Editing an antibody Fv against a TfoX C-terminal domain-containing protein

The target is a TfoX C-terminal domain-containing protein from Gammaproteobacteria: MGELSKLKGLGPKSEKALNEVGIKTRLQLQTIGAVGAYKRLMHSAGAKPSLNFLYAMVGALEERHWSEIAKVEKARLLMELEDSYRLDEIVGQEAIDCKPETKRED

The starting antibody Fv is: VH: QVQLVQSGAEVKKPGASVKVSCKASGYTFTDYDMNWVRQAPGQGLEWMGWIDVESGITDYAQKVQGRVTMTADTSTSTAYMDLRSLRSDDTAVYYCARTDSDFLYYPMDVWGQGTTVTVSS VL: DIVMTQTPLSLSVTPGQPASISCKSSQSHPILALLNNLYWYLQKPGQPPQLLIYEASNRFSGVPDRFSGSGSGTDFTLKISRVEAEDVGIYYCMQKDGLSATFGQGTKVEIK

Co-folded model of the target and the binder:
């Protein structure tokens, strides 16, 4: 019933996954961007997303079928994703990987 | 209850065409895309292509590009694969297999029983 | 094109013993080390393939917990902790890259 599952190429399962990483509206997805959203999903507690999820988020924002994105935009998106991780390494040693466990001890 | 039931075996001569059907039941047909996968005798699985049954958008494996047409009829919940200009190396069992259109993981989770197509002179 | 290479191609196992199947992808794109787009299928004699493992390590619904998948990037493994008679068949890995899917050549598992 949410806003994201009304977008082309996204359905209830995709919406649930995005909601779990704090993305509930089209505007939020657009602001964070498909690559940013994909990275959140990669580092969430759930199963890691396939590349087709990345294509579908792009398609949803651009009103294009995800299969077109997969055919013509794959190389650009992979470079953008790779650059995003490389930038993270340059800026610092942040724990962007799968959650490093932190058990509180008091 | 979820089923994909395919049409019966076919024997064809080189140069002919074959059209295999795959009738879905037990689920909402347009919630899933349809894949076609074939298996030559004693060989492994070969993906042939995919169709979004709601929109009719297709993508085909390069090896069969130009010879295959995949279609769907949502009113009968049936997908079709038409392979033309048959050659002896098209002899195989042809499978349909669905993939969730809400594409989070893309597993081919339910497969049809297979349709044997024999191409011989 | 991506090539999926399985080893071994044939495996003869005493019932109750473990089995391990390797799958290697020729795809070497640097970002692939972060992805788990690998699937395992079992084709029992006379049957269509059935899904066992999705996204490298997740068991599909109804798959016994003696099956486990692991790996990432280009190197993936399927393990059967104790092989049973019903596990006989040909195991295929499959990697999906966008729309297309590429299967490994298969590993035949037999009971000794």

All structures and binding effects here are computed rather than measured, and they may be mistaken.

Trial 1 makes H:D52N and H:Y105M (H: and L: mark the binder's heavy and light chains, target residues have no prefix, and each chain is numbered sequentially). H:D52 hydrogen-bonds to H65, and H:Y105 rests against A47. Versus the starting baseline, the pair is predicted to bind worse. Asparagine still touches H65 but loses the hydrogen bond, and methionine finds no lasting partner. Either loss could be responsible.

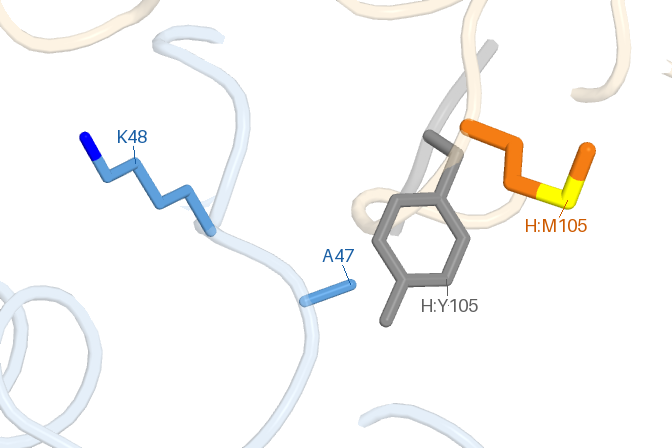
H:Y105M is shown near A47 and K48, with the old side chain gray, the new one orange and target residues blue. The close-ups each come from a single predicted structure, whose polar contacts are dashed; the discussion ignores those that don't recur across predictions.

Trial 2 makes L:H29L and L:G98F. The histidine lies against L78, and the glycine backbone hydrogen-bonds to N52. If both edits are made, the Fv is expected to bind far worse. The variant cannot be placed reliably, so its contacts are unknown. Crowding by a ring in place of glycine is one possible cause.

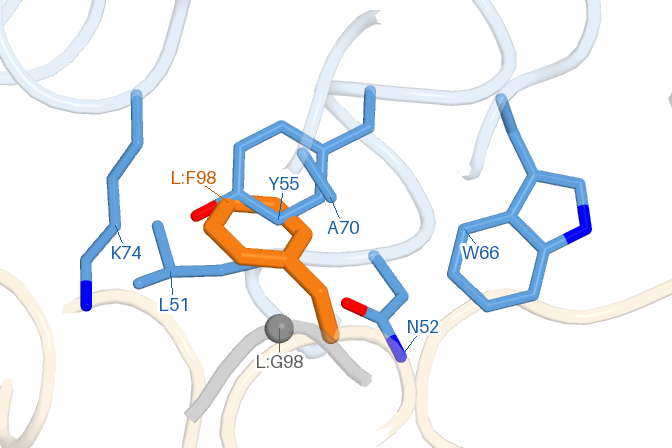
L:G98F is shown near N52, Y55 and W66, with the variant overlaid on the earlier design's pose.

Trial 3 makes H:D33T and L:D97T. H:D33 only grazes W66, whereas L:D97 forms a salt bridge with K74. In this variant, predicted recognition of the target is poorer. H:T33 still grazes W66, and L:T97 merely brushes L51 and K74. The missing charge pair is the likelier cause, though H:Y105 also leaves A47.

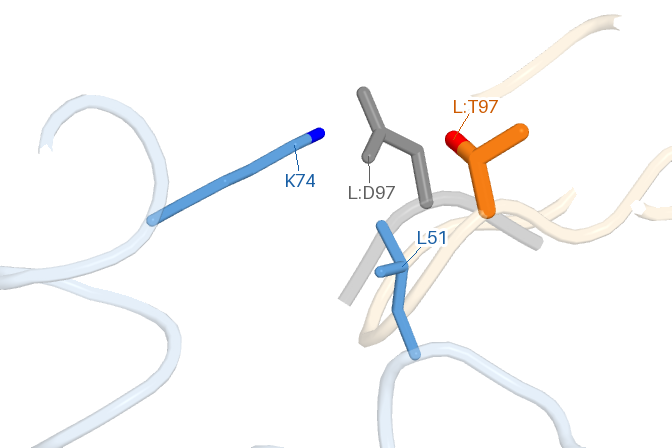
L:D97T is shown with L51 and K74.

Trial 4 makes H:S101Q and H:F103G in CDR-H3, the third heavy-chain binding loop. The serine has no consistent contact, and the phenylalanine presses against N52 and A56. Versus the baseline, the pair is predicted to bind better, and both edits are carried forward. H:Q101 brushes W66, the H:G103 backbone hydrogen-bonds to S14, and H:Y105 shifts from A47 to N52. Removing the ring may let the loop settle differently, but neither edit is tested alone.

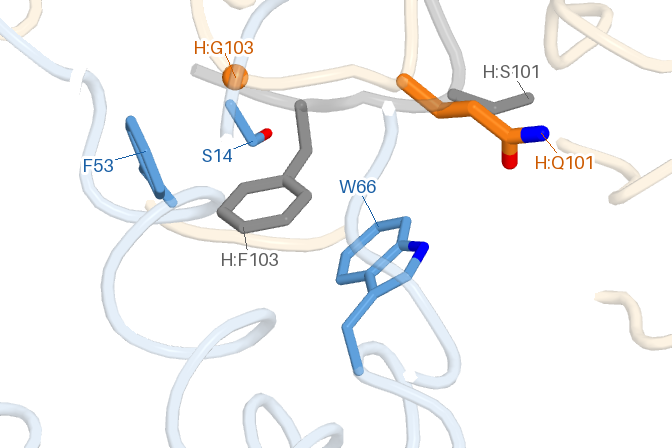
H:F103G and H:S101Q are shown with S14, F53 and W66, with the old binder overlaid on the new pose.

Trial 5 makes H:Q101S and H:G103P, replacing the residues that brush W66 and bond to S14. With these edits, the Fv is expected to bind about equally well, so the baseline stays. Serine grazes G9, while proline nestles against L10, S14, N52, F53 and A56. That packing may be offset by losses elsewhere, including the hydrogen bond from H:D102 to G11.

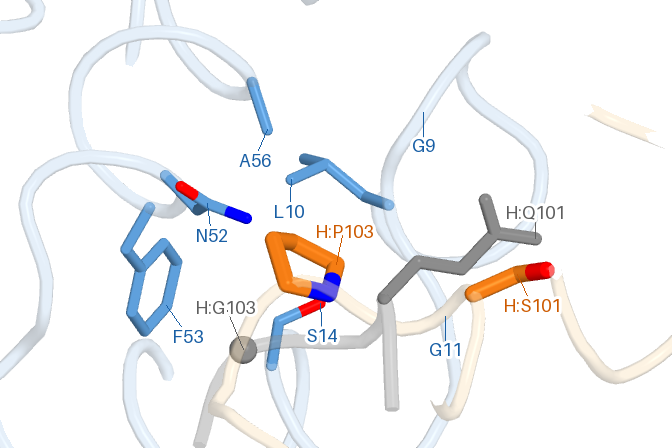
H:G103P and H:Q101S are shown with G9, S14, N52 and F53.

Trial 6 makes H:G103E and H:Y105W. The glycine bonds to S14, and the tyrosine lies against S50 and N52. In this variant, modelled recognition is far poorer. Glutamate bonds to the backbone of K13 and S14, and tryptophan reaches K13, S14, A17 and F53. However, the salt bridge between H:D100 and K13 disappears, along with some packing at H65. The new contacts probably displace more valuable ones.

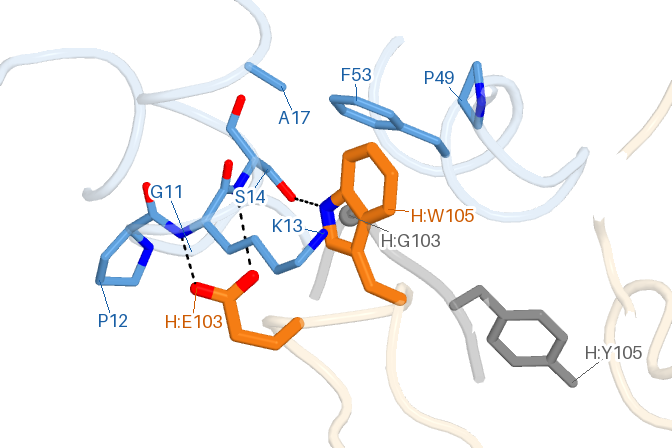
H:Y105W and H:G103E are shown with K13, S14, A17 and F53.

Trial 7 makes H:G103F and L:I31F. The glycine bonds to S14, and the isoleucine spans the helical residues L78, L81, E82 and Y85. Versus the baseline, the pair is predicted to bind worse. H:F103 meets N52, A56 and W66 and bonds to S50 through its backbone, while L:F31 keeps only E82. Either a poorly accommodated heavy-chain ring or the reduced helix contact could explain this.

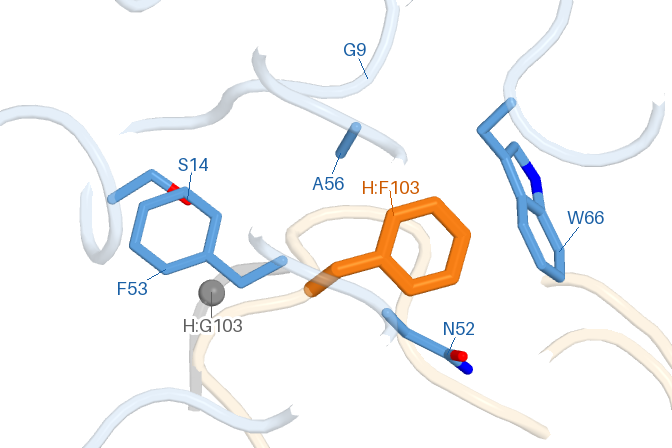
H:G103F is shown with N52, A56 and W66.

Trial 8 makes L:G98Y, at a glycine that now lightly touches N52, Y55 and W66. If this edit is made, the Fv is expected to bind worse. Tyrosine reaches A70, and neighbouring L:L99 loses K71. Together with trial 2, this suggests that the position has little room for an aromatic ring.

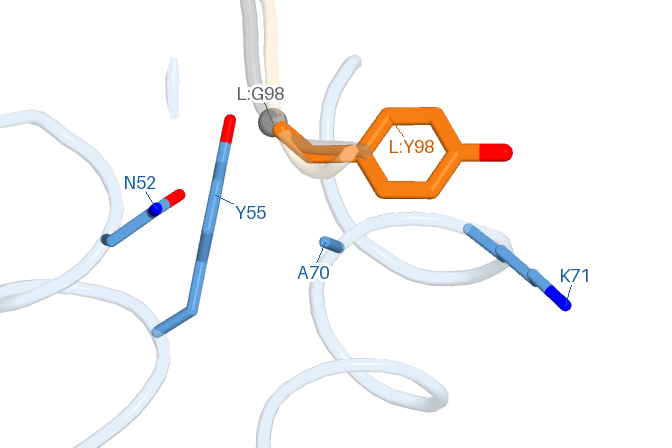
L:G98Y is shown with N52, Y55, A70 and K71.

Trial 9 makes H:W50Y and L:D97I. The tryptophan covers H65, W66 and S67, and the aspartate pairs with K74. In this variant, predicted recognition is far poorer. Tyrosine keeps W66 and S67, but both it and H:I57 lose H65. Isoleucine makes a backbone hydrogen bond to Y55 and cannot form a salt bridge. New hydrogen bonds from H:D33 and H:D52 apparently cannot make up for the smaller ring and lost charge.

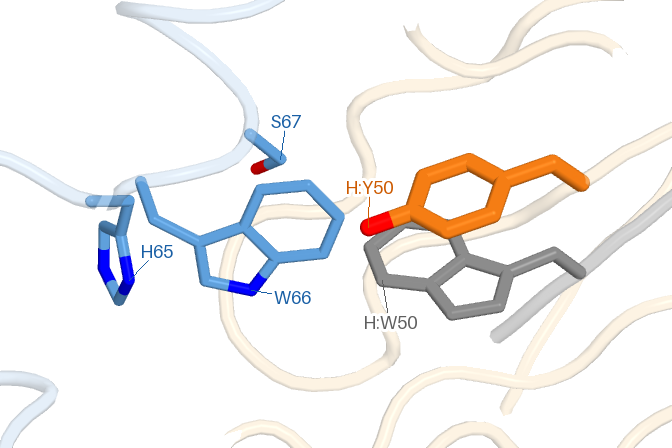
H:W50Y is shown with H65, W66 and S67.

Trial 10 makes L:L99P in CDR-L3, where leucine contacts W66, S67 and K71. Versus the baseline, this edit is predicted to bind better, and it is kept. Proline retains W66 and S67 and gives up K71, so contacts alone do not explain the gain. Its ring restricts the backbone and may hold the loop in a suitable shape.

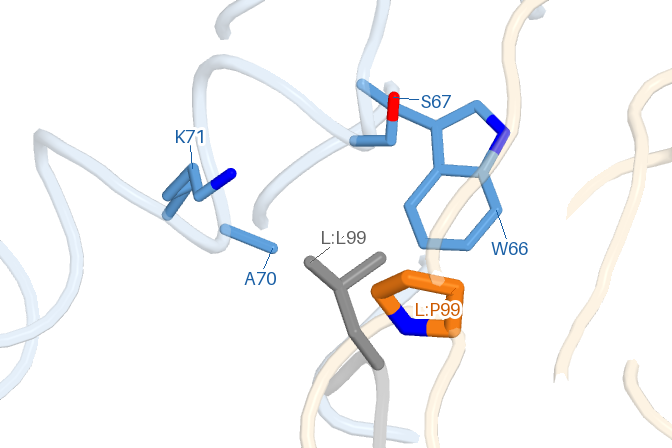
L:L99P is shown with W66, S67, A70 and K71.

Trial 11 makes L:D97F, changing only the partner of K74. With this edit, the Fv is expected to bind worse. Phenylalanine just skims L51 and K74. This isolates a position shared by trials 3 and 9 and supports the inference that its negative charge matters.

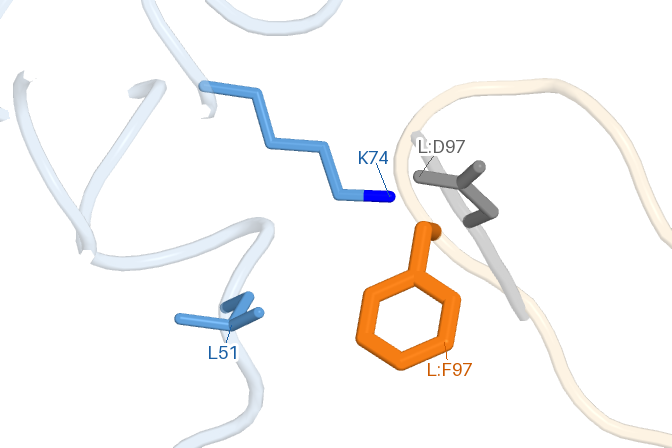
L:D97F is shown with L51 and K74.

Trial 12 makes H:G103I and L:I31F. In this baseline the glycine grazes S14, S50 and F53, and L:I31 contacts L78, L81 and E82. In the variant, modelled recognition is essentially intact, and the baseline stays. H:I103 fits against N52, F53, A56 and W66 and forms a backbone hydrogen bond with G9. L:F31 covers L81, E82 and Y85, while H:D52 and H:E54 gain salt bridges to K8. This hints that H:F103 is the burden in trial 7, although the baselines differ.

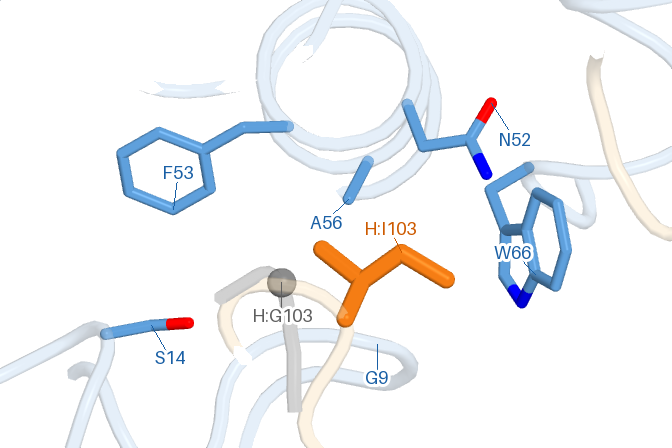
H:G103I is shown with G9, N52, F53 and W66.

Trial 13 makes H:D52Y and H:Y105L. The aspartate hydrogen-bonds to H65, and the tyrosine rests on S50 and N52. Versus the baseline, the pair is predicted to bind far worse. H:Y52 still touches H65 but bonds to K8 instead, and leucine contacts N52 and W66. As in trial 1, the lost H65 bond may matter, but the two positions change together and cannot be separated.

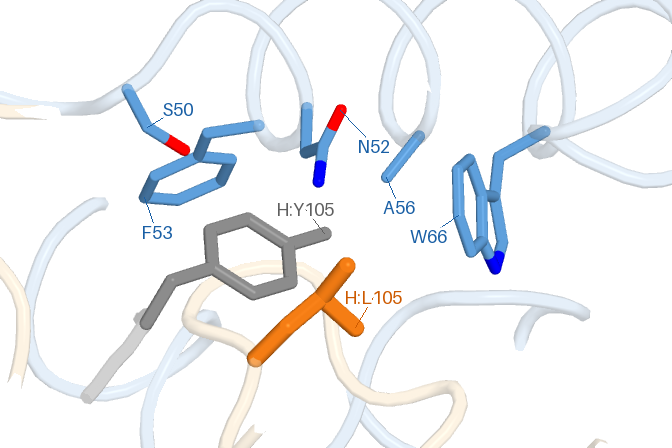
H:Y105L is shown with S50, N52 and W66.

Trial 14 makes L:H29L alone, at the histidine lying against L78. If this edit is made, the Fv is expected to bind worse. Leucine makes only glancing contact with K74 and L78. Histidine's flat, polar ring may better suit a spot where L78 is flanked by charged residues.

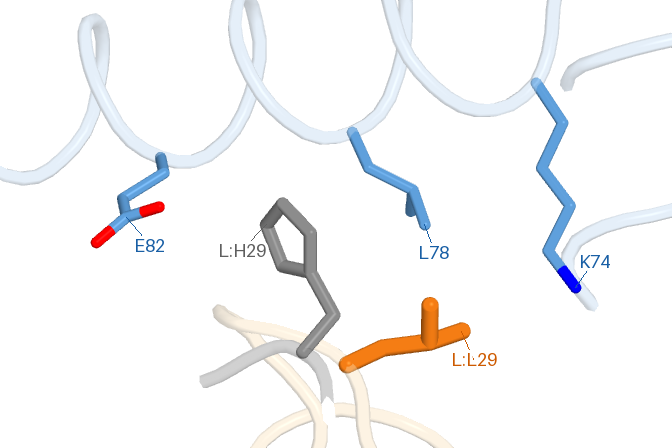
L:H29L is shown with K74, L78 and E82.

Trial 15 makes L:N37D and L:K96Q. The asparagine has no persistent contact, and the lysine grazes N52. In this variant, predicted recognition is better, and both edits join the baseline. L:D37 meets S50, while L:Q96 still grazes N52. H:L104 gains contacts with A17 and L41 and a backbone hydrogen bond with S50. Both edits make the binder more negative, which may suit the lysine-bearing target surface or help reposition CDR-H3.

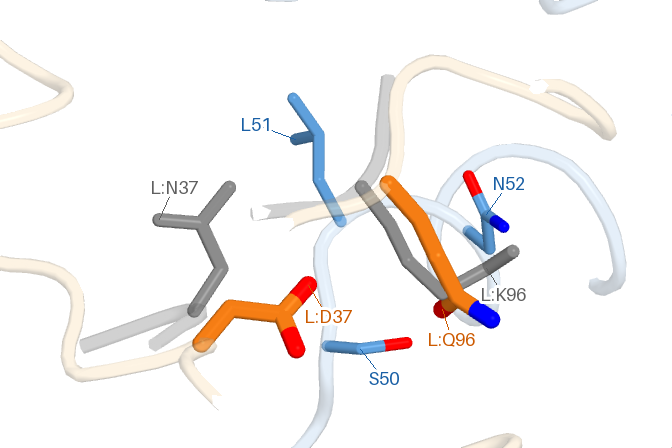
L:N37D and L:K96Q are shown with S50, L51 and N52.

Trial 16 makes H:G103I alone, where glycine now brushes K13, S14 and F53. Versus the baseline, this edit is predicted to bind about equally well, and it is not kept. Isoleucine contacts G9, N52, A56 and W66, and the K8 salt bridges appear again. H:L104 loses L41 and A47, however, so gains and losses may cancel.

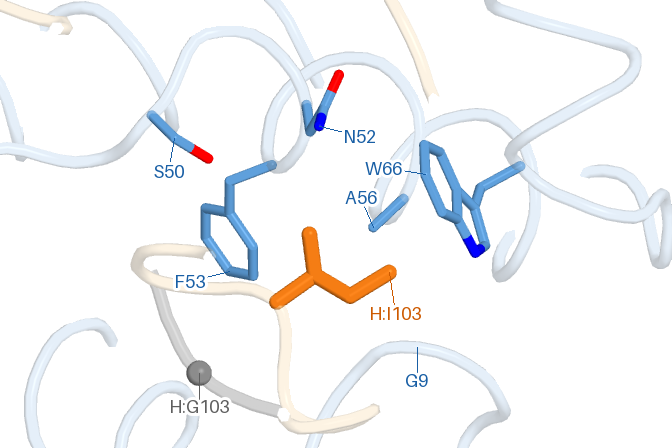
H:G103I is shown with G9, N52, A56 and W66, with the old binder overlaid on the new pose.

Trial 17 makes H:S55Y and H:Q101N, at residues that lightly touch H65 and G9, respectively. With both edits, the Fv is expected to bind about equally well, so the baseline stays. Tyrosine leans on K8, and asparagine still skims G9. Both positions seem peripheral enough to tolerate these changes.

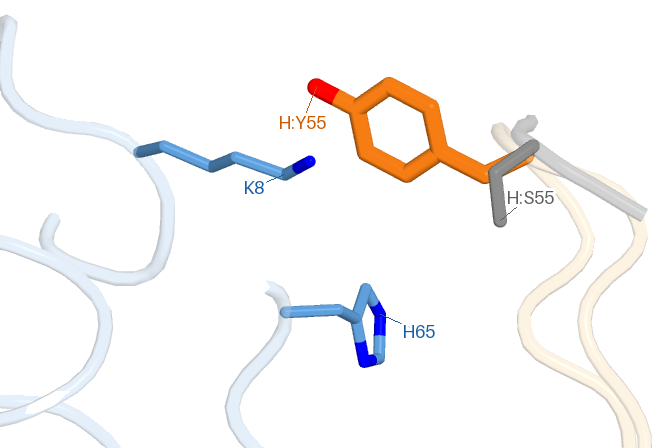
H:S55Y is shown with K8 and H65.

The best design overall comes from trial 15 and carries H:S101Q, H:F103G, L:N37D, L:K96Q and L:L99P. It is predicted to bind far better than the start, with a confidently modelled interface.

Its sequence is: VH: QVQLVQSGAEVKKPGASVKVSCKASGYTFTDYDMNWVRQAPGQGLEWMGWIDVESGITDYAQKVQGRVTMTADTSTSTAYMDLRSLRSDDTAVYYCARTDQDGLYYPMDVWGQGTTVTVSS VL: DIVMTQTPLSLSVTPGQPASISCKSSQSHPILALLNDLYWYLQKPGQPPQLLIYEASNRFSGVPDRFSGSGSGTDFTLKISRVEAEDVGIYYCMQQDGPSATFGQGTKVEIK

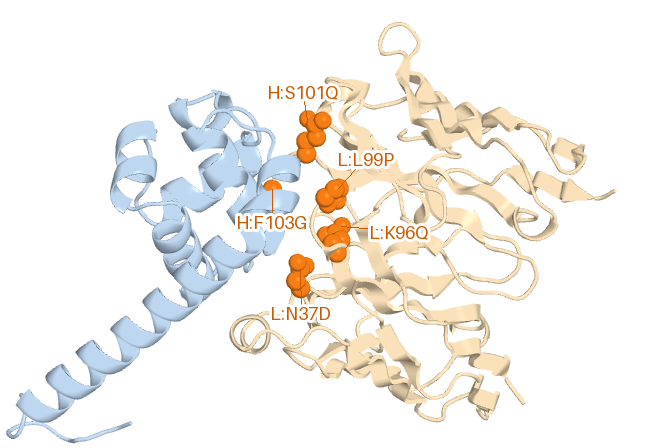
The whole final complex is shown with the target pale blue, the binder pale orange and side chains that differ from the start as orange spheres.

Against this target, the predictions favor well-placed acidic side chains. The clearest case is L:D97 opposite K74, where every variant with an uncharged replacement fares worse. The final model also pairs H:D100 with K13, H:D52 with H65, and H:D102 with the backbone of G11, K13 and S14.

For packing, they favor the broad ring of H:W50 over H65, W66 and S67, with L:P99 alongside and L:H29 against L78. Aliphatic side chains carry much of the remaining contact: L:I31 along the helix from L78 to Y85, L:L35 on Y38, M42 and L51, and H:L104 among A17, L41 and F53. L:D37 and L:Q96 are favored as a pair.

Heavy-chain position 103 accepts glycine or isoleucine, and apparently proline, while variants with phenylalanine or glutamate there fare worse. The predictions also argue against an aromatic ring in place of L:G98, against replacing H:D52 and H:Y105 together, and against adding contacts at the expense of an existing salt bridge.